The surface covered by this binder was a mostly helical patch of hydrophobic side chains, edged with acidic ones. It belonged to a Streptomyces protein containing a resolvase/invertase-type recombinase catalytic domain, and the binder was an 82-residue minibinder with three helices. Everything said here about binding comes from computed structures, not from measurements.

The target sequence was: MPTDLMHARPLLFGYVRALPELDPITVTRLTDELAHFAAREGFLLAGVYVERRWLHGVAWDALVTDCCRYDVRNVVVSDSTHLHTLPALSFVMQSVIEDAIGGHVWFVHPNAEEYPPCPSRPRSAAP

The binder began as: MNERKERLRRLFESMTPEDRAQFARDAMAMLARLMRLRRRRARRRARSSRSSRRSRRSRRRRSHNEREMLDFILELIQSSSD

Each variant was compared with the parent sequence, the best design up to that point. Swapped residues are always the binder's, and the residues they touched are the target's.

The first variant combined Arg7Gln, Phe23Gln and Leu37Met. Arg7 had lain against Phe91, Glu114 and Tyr115 and hydrogen-bonded to the backbone of Glu113 and Glu114. Phe23 had covered Ala88, Leu89 and Val92, and Leu37 had touched Asp61. The set was predicted to be severely damaging. No reliable binding pose emerged, perhaps because polar glutamine suited the greasy patch under position 23 poorly.

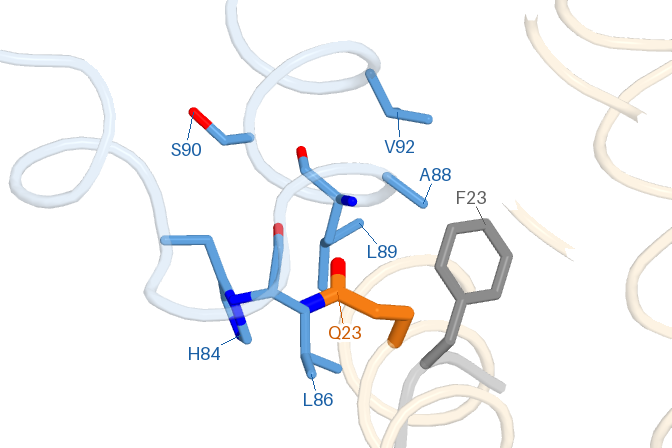
Phe23Gln laid onto the parent pose near Ala88, Leu89 and Val92, with the old side chain gray, the new one orange and target residues blue. Here and below, any dashes link polar atoms that lie close in one sampled model; the text counts only contacts that most of the models share.

Next came Leu8Ala, Leu11Arg and Arg41Ala. Both leucines had rested on Ala88 and Phe91, with Leu8 also reaching Val92 and Leu11 reaching Pro87, while Arg41 had touched Cys68. The prediction was heavily damaging, with no dependable pose. Shrinking one leucine and charging the other probably spoiled the first helix's hydrophobic face.

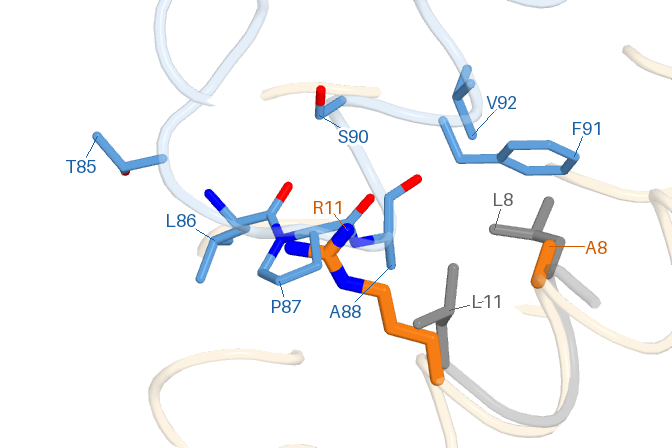
Leu11Arg and Leu8Ala laid onto the parent pose near Pro87, Ala88, Phe91 and Val92.

Arg4Ile, Gln22Asn and Arg62Leu followed. Arg4 had packed against Phe91 and Ser95 and formed a salt bridge with Asp99. Gln22 had touched Leu86, and Arg62 had met Asp99 close to the target's like-charged Arg73. These swaps were predicted to be very damaging. The pose became uncertain, possibly in part because both arginines beside Asp99 went at once.

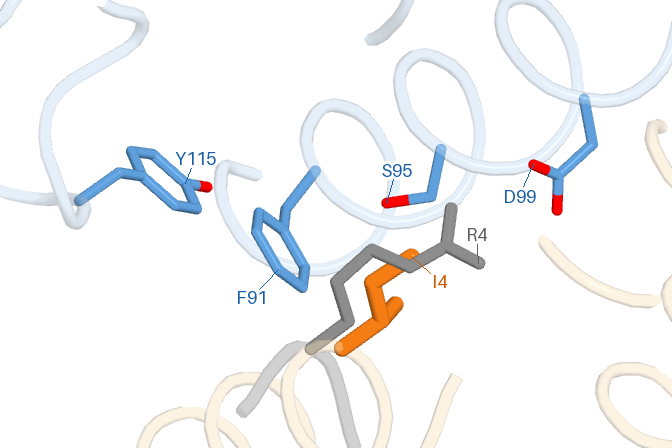
Arg4Ile beside Phe91, Ser95 and Asp99.

Another variant carried Ala27His, Glu66Gln and Ile73His. Ala27 had grazed Leu89, Glu66 had touched Asp99 and hydrogen-bonded to the Ala100 backbone, and Ile73 had sat on Val92. The predicted effect was badly damaging, leaving no trustworthy pose. Polar histidines may have fitted poorly beside leucine and valine.

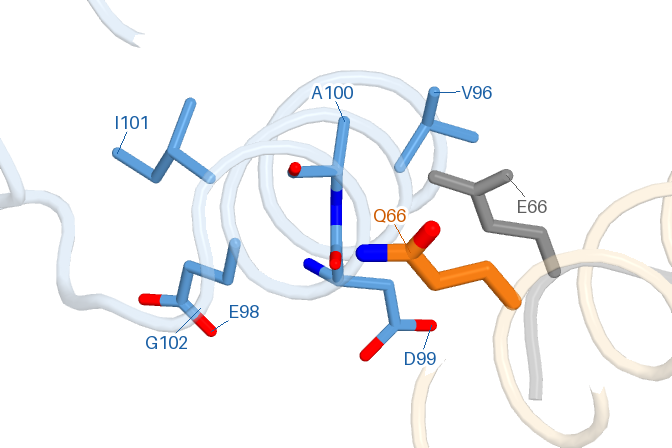
Glu66Gln laid onto the parent pose near Asp99 and Ala100.

Leu11Tyr came with Met15Leu and Asn65His. Leu11 had covered Pro87, Ala88 and Phe91, Met15 had touched Ala88, and Asn65 had brushed Asp99. Together they were predicted to be strongly damaging. The binder found no settled position, and tyrosine may have been too bulky for the leucine's place.

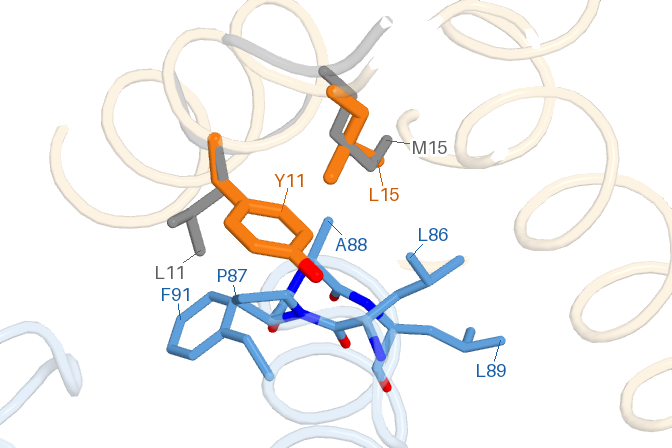
Leu11Tyr and Met15Leu laid onto the parent pose near Pro87, Ala88 and Phe91.

Arg4Tyr and Leu8Tyr replaced two residues bordering Phe91, while Asp26Ala removed a side chain that had hydrogen-bonded to His84 and touched Leu89. This too was predicted to be severely damaging. No convincing complex formed, and crowding or the lost polar partners could each have been responsible.

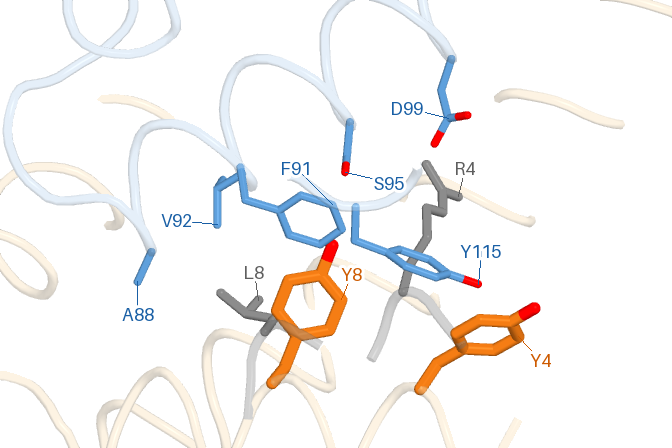
Leu8Tyr and Arg4Tyr laid onto the parent pose near Phe91, Val92 and Asp99.

Then came Leu11Phe, Asp19Thr and Arg33Lys. Leu11 had rested by Ala88, Asp19 had touched Leu86, and Arg33 had made a salt bridge with Asp61. The trio was predicted to be highly damaging, again without a reliable pose. Since lysine kept the charge, the ring at position 11 was a plausible suspect.

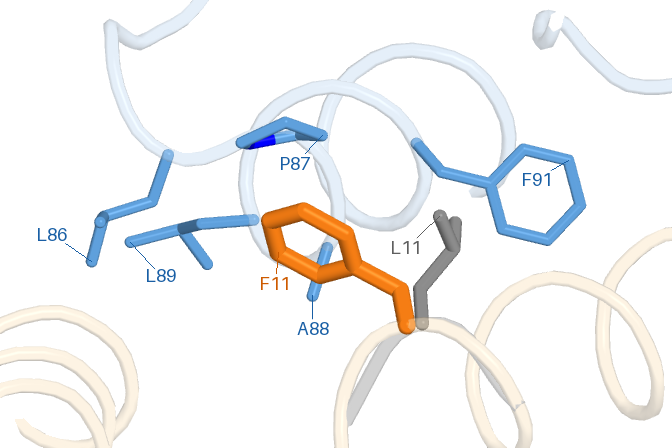
Leu11Phe laid onto the parent pose near Pro87, Ala88 and Phe91.

The next variant joined Glu3Ala, Asp19Glu and Glu66Ile. Glu3 had lacked a steady partner, Asp19 had touched Leu86, and Glu66 had met Asp99 and Ala100. These were predicted to be tolerated, with little change, so the parent stayed. Glu19 kept Leu86, and Ile66 packed on Asp99 and Ala100, although the binder's Arg7 lost its bond to Glu113. The hydrogen bond from position 66 therefore seemed dispensable.

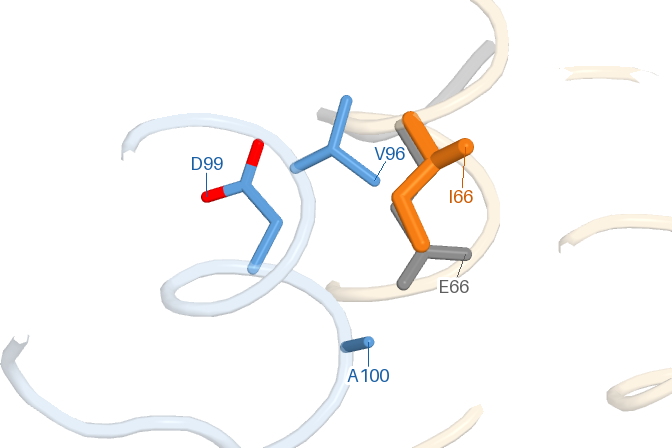
Glu66Ile beside Val96, Asp99 and Ala100.

Leu11Val, Gln22Met and Arg62Tyr altered residues that had touched Ala88, Leu86 and Asp99, respectively. The combination was predicted to be deeply damaging, and the pose was unresolved. Valine, like the larger replacements, may have failed to match leucine's shape.

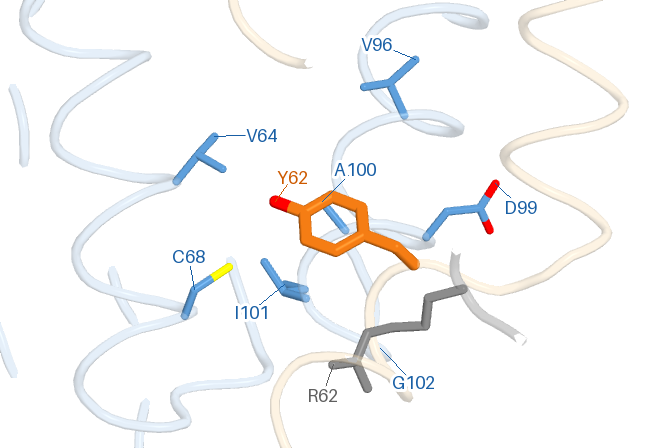
Arg62Tyr laid onto the parent pose near Asp99, Ala100 and Gly102.

Arg4Phe, Arg7Lys and Phe23Leu came next. The arginines had flanked Phe91, and Phe23 had spanned Ala88, Leu89 and Val92. Prediction marked the set as very damaging, with no credible pose. Lysine's charge and leucine's greasiness may have been insufficient substitutes for the original shapes, though the ring at position 4 could also have been to blame.

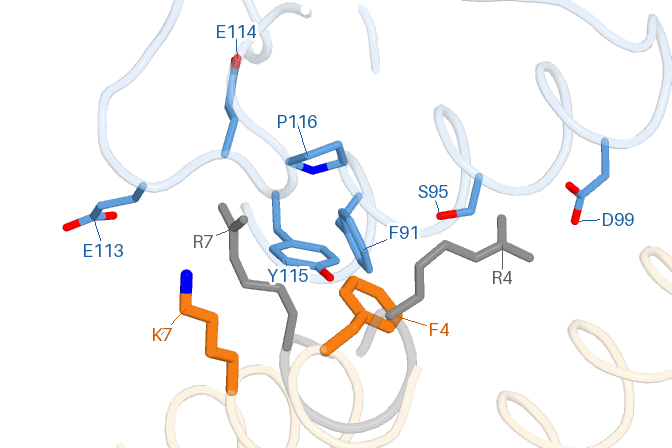
Arg4Phe and Arg7Lys laid onto the parent pose near Phe91, Asp99 and Glu114.

Met30Tyr was joined by Ser49Ala and Leu70Phe. Met30 had lain on Val92 and Met93, while the other two had no steady target contact. The variant was predicted to be advantageous and became the parent sequence. Tyr30 kept both partners and added Val96, whereas Ala49 and Phe70 stayed clear of the target. Elsewhere, the binder's Arg41 gained a hydrogen bond to Thr65, and its Arg7 loosened from Glu113 and Glu114. Broader hydrophobic coverage by the ring was a likely contributor, though it was not tested alone.

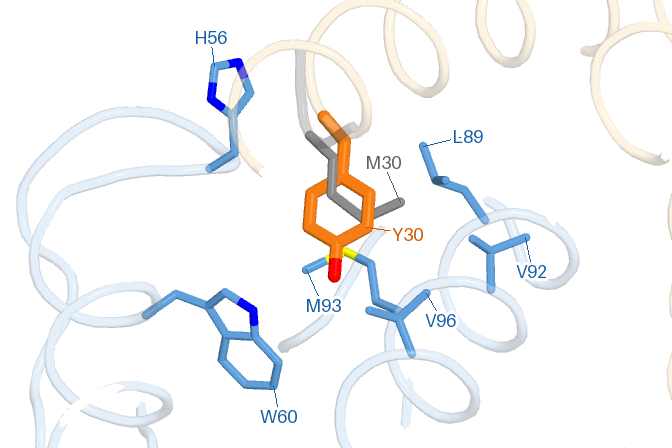
Met30Tyr beside Val92, Met93 and Val96.

On this parent, Arg7Met, Leu8Phe and Asp19Phe were tried. Arg7 and Leu8 had both touched Phe91, and Asp19 had touched Leu86. They were predicted to be severely damaging. No firm pose remained, suggesting that added hydrophobicity could not make up for a poor fit.

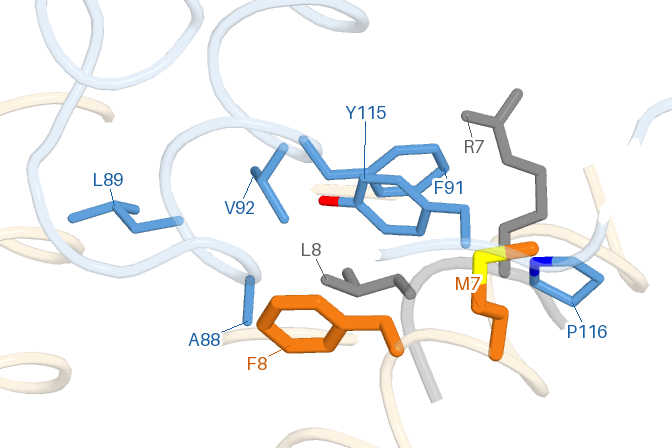
Leu8Phe and Arg7Met beside Ala88, Phe91 and Val92.

Arg4Asn, Tyr30Phe and Arg62Leu followed. Arg4 had paired with Asp99, Tyr30 had covered Val92, Met93 and Val96, and Arg62 had touched Asp99 and Ala100. The predicted result was neutral: the swaps were tolerated, but not kept. Asn4 retained only Phe91, Leu62 had no steady partner, and Phe30 lay on Trp60, Met93 and Val96. In this parent, apparently, neither arginine nor the tyrosine hydroxyl was essential.

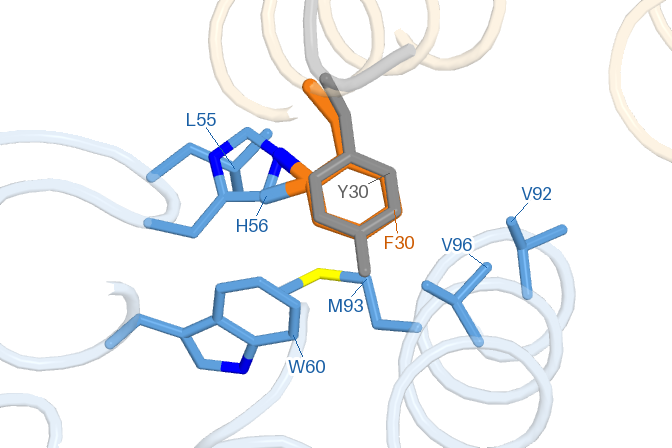
Tyr30Phe beside Trp60, Met93 and Val96.

Arg4Gln was combined with Asp26Glu and Leu34Tyr. Arg4 had met Phe91, Ser95 and Asp99, Asp26 had touched Leu55 and bonded to His84, and Leu34 had rested on Val96. This was predicted to be damaging. Gln4 kept only Phe91, Glu26 held His84 but traded Leu55 for Leu89, and Tyr34 added Ala100. The pose shifted, bringing the binder's Arg45 near the target's Arg73. The larger side chains may have displaced the second helix.

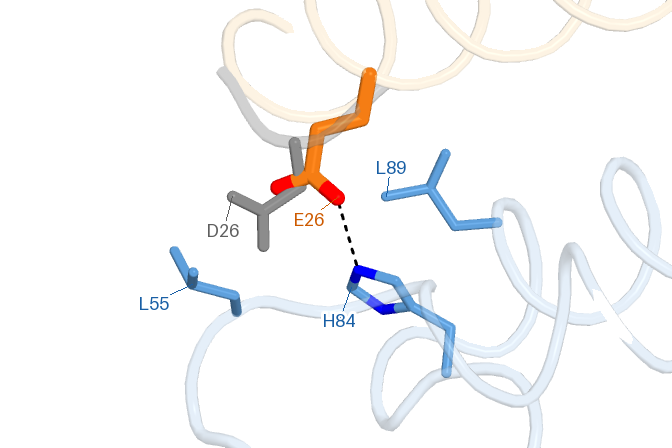
Asp26Glu beside Leu55, His84 and Leu89.

Then came Leu37Trp, Glu66Ile and Ile73Val. Leu37 had touched Asp61, Glu66 had no steady contact in this parent, and Ile73 had sat on Val92. The prediction was advantageous, and all three swaps entered the parent sequence. Trp37 packed against Val64 and Cys68 and hydrogen-bonded to Thr65, which the binder's Arg41 released. Ile66 met Asp99 and Ala100, Val73 kept Val92, and the binder's Arg4 gained a salt bridge with Glu98. Tryptophan's broad ring and hydrogen-bond donor plausibly suited this partly polar site, although the credit could not be divided.

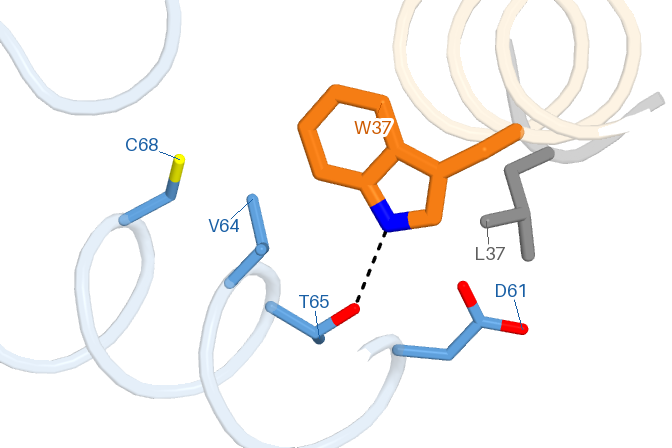
Leu37Trp beside Asp61, Val64, Thr65 and Cys68.

Phe12Leu, Ala29Val and Tyr30Arg were tried next. Phe12 had skimmed Ala88, Ala29 had no steady partner, and Tyr30 had covered Met93 and Val96. The set was predicted to be damaging. Leu12 packed on Ala88 and Val29 stayed free, while Arg30 kept Met93 and bonded to the Leu83 backbone but left Val96. That bond probably did not repay placing a charge on a hydrophobic patch.

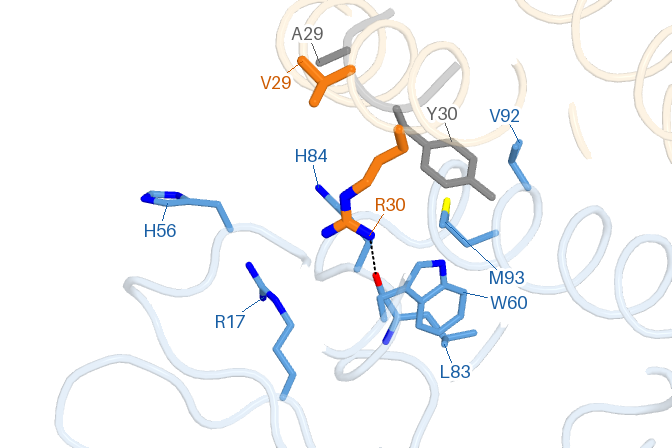
Tyr30Arg and Ala29Val near Leu83, Val92 and Met93.

Another variant carried Asp19Glu, Asn65His and Ser79Glu. Asp19 had touched Leu86, Asn65 had touched Asp99, and Ser79 had no steady contact. All together were predicted to be tolerated, with no clear gain, and the parent stood. Glu19 kept Leu86, His65 only grazed Asp99, and Glu79 remained free, as might be expected of peripheral positions.

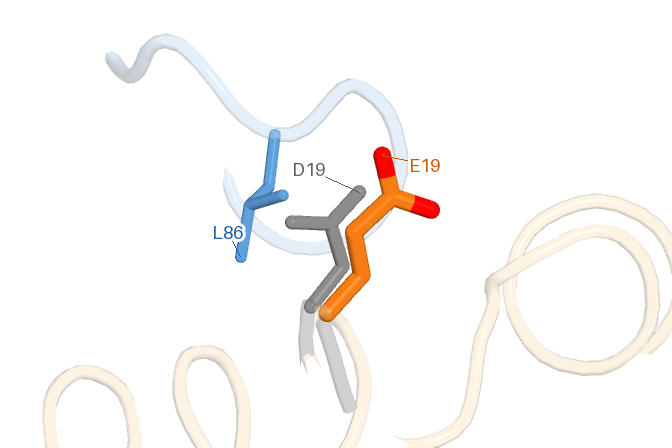
Asp19Glu beside Leu86.

Leu8Met came with Phe12Val and Leu34Val. Leu8 had contacted Ala88, Phe91 and Val92, Phe12 had brushed Ala88, and Leu34 had lain on Val96. A damaging effect was predicted. Met8 lost Ala88, Val12 still only brushed it, and Val34 kept Val96 while adding Trp60. The binder's Arg4 and Arg7 lost their bonds to Glu98 and Glu114, respectively, suggesting a less well seated first helix.

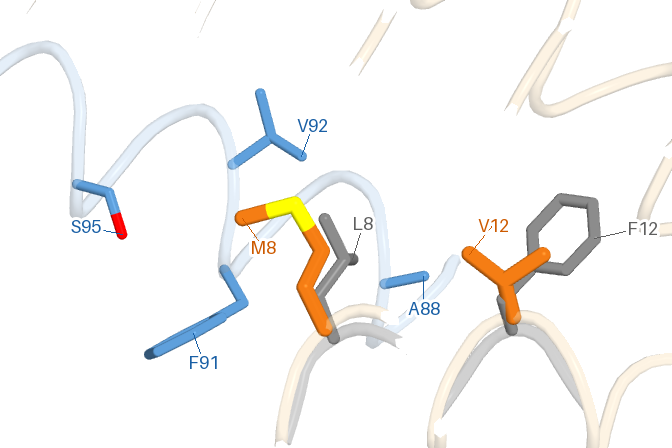
Leu8Met and Phe12Val beside Ala88, Phe91 and Val92.

Asp26His, Tyr30Trp and Met69Phe brought in larger rings. Asp26 had bonded to His84, Tyr30 had covered Met93 and Val96, and Met69 had touched Val92. The variant was predicted to be severely damaging. Yet His26 kept the bond, Trp30 added Trp60 and Val92, and Phe69 added Ser95 and Val96. The binder's Arg4 lost Glu98, but the contacts did not explain so large a decline.

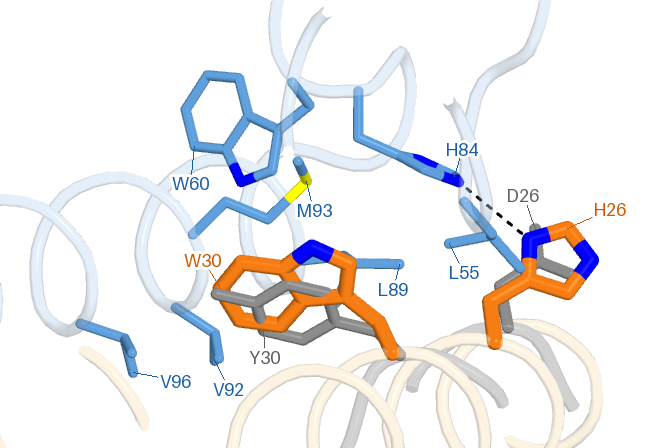
Tyr30Trp and Asp26His beside Trp60, His84, Met93 and Val96.

The best design overall carried Met30Tyr, Leu37Trp, Ser49Ala, Glu66Ile, Leu70Phe and Ile73Val. It was predicted to be far better than the start, with a confidently modelled interface.

Its sequence was: MNERKERLRRLFESMTPEDRAQFARDAMAYLARLMRWRRRRARRRARSARSSRRSRRSRRRRSHNIREMFDFVLELIQSSSD

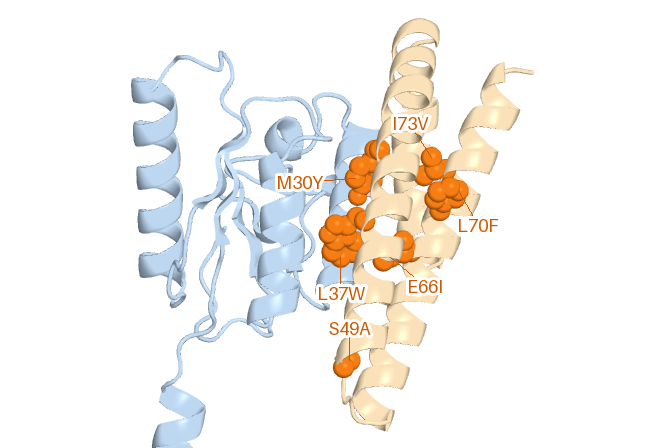
The final complex, with the target pale blue, the binder pale orange and side chains that differ from the start as orange spheres.

What the predictions favored was close hydrophobic packing along the target's surface from Pro87 to Val96. The binder's Leu8, Leu11 and Phe23 carried the part around Ala88, Phe91 and Val92, and every variant altering them fared worse, though always with other swaps present. Position 30 suited tyrosine or phenylalanine over Met93 and Val96, with leucine at 34. The best design also set tryptophan at 37 against Val64, Thr65 and Cys68, and aliphatic side chains at 66 and 73.

Around the rim, the predictions favored keeping the binder's Arg7 by the target's Glu113 and Glu114, Asp26 by His84, and Arg33 by Asp61. The binder's Arg4 paired with Glu98 and Asp99, although asparagine was tolerated there in one variant. The things to avoid appeared to be charged or polar side chains on the hydrophobic center, aromatic rings at 4, 8 or 11, and arginine or tryptophan at 30. Extra contacts alone did not make a better predicted binder.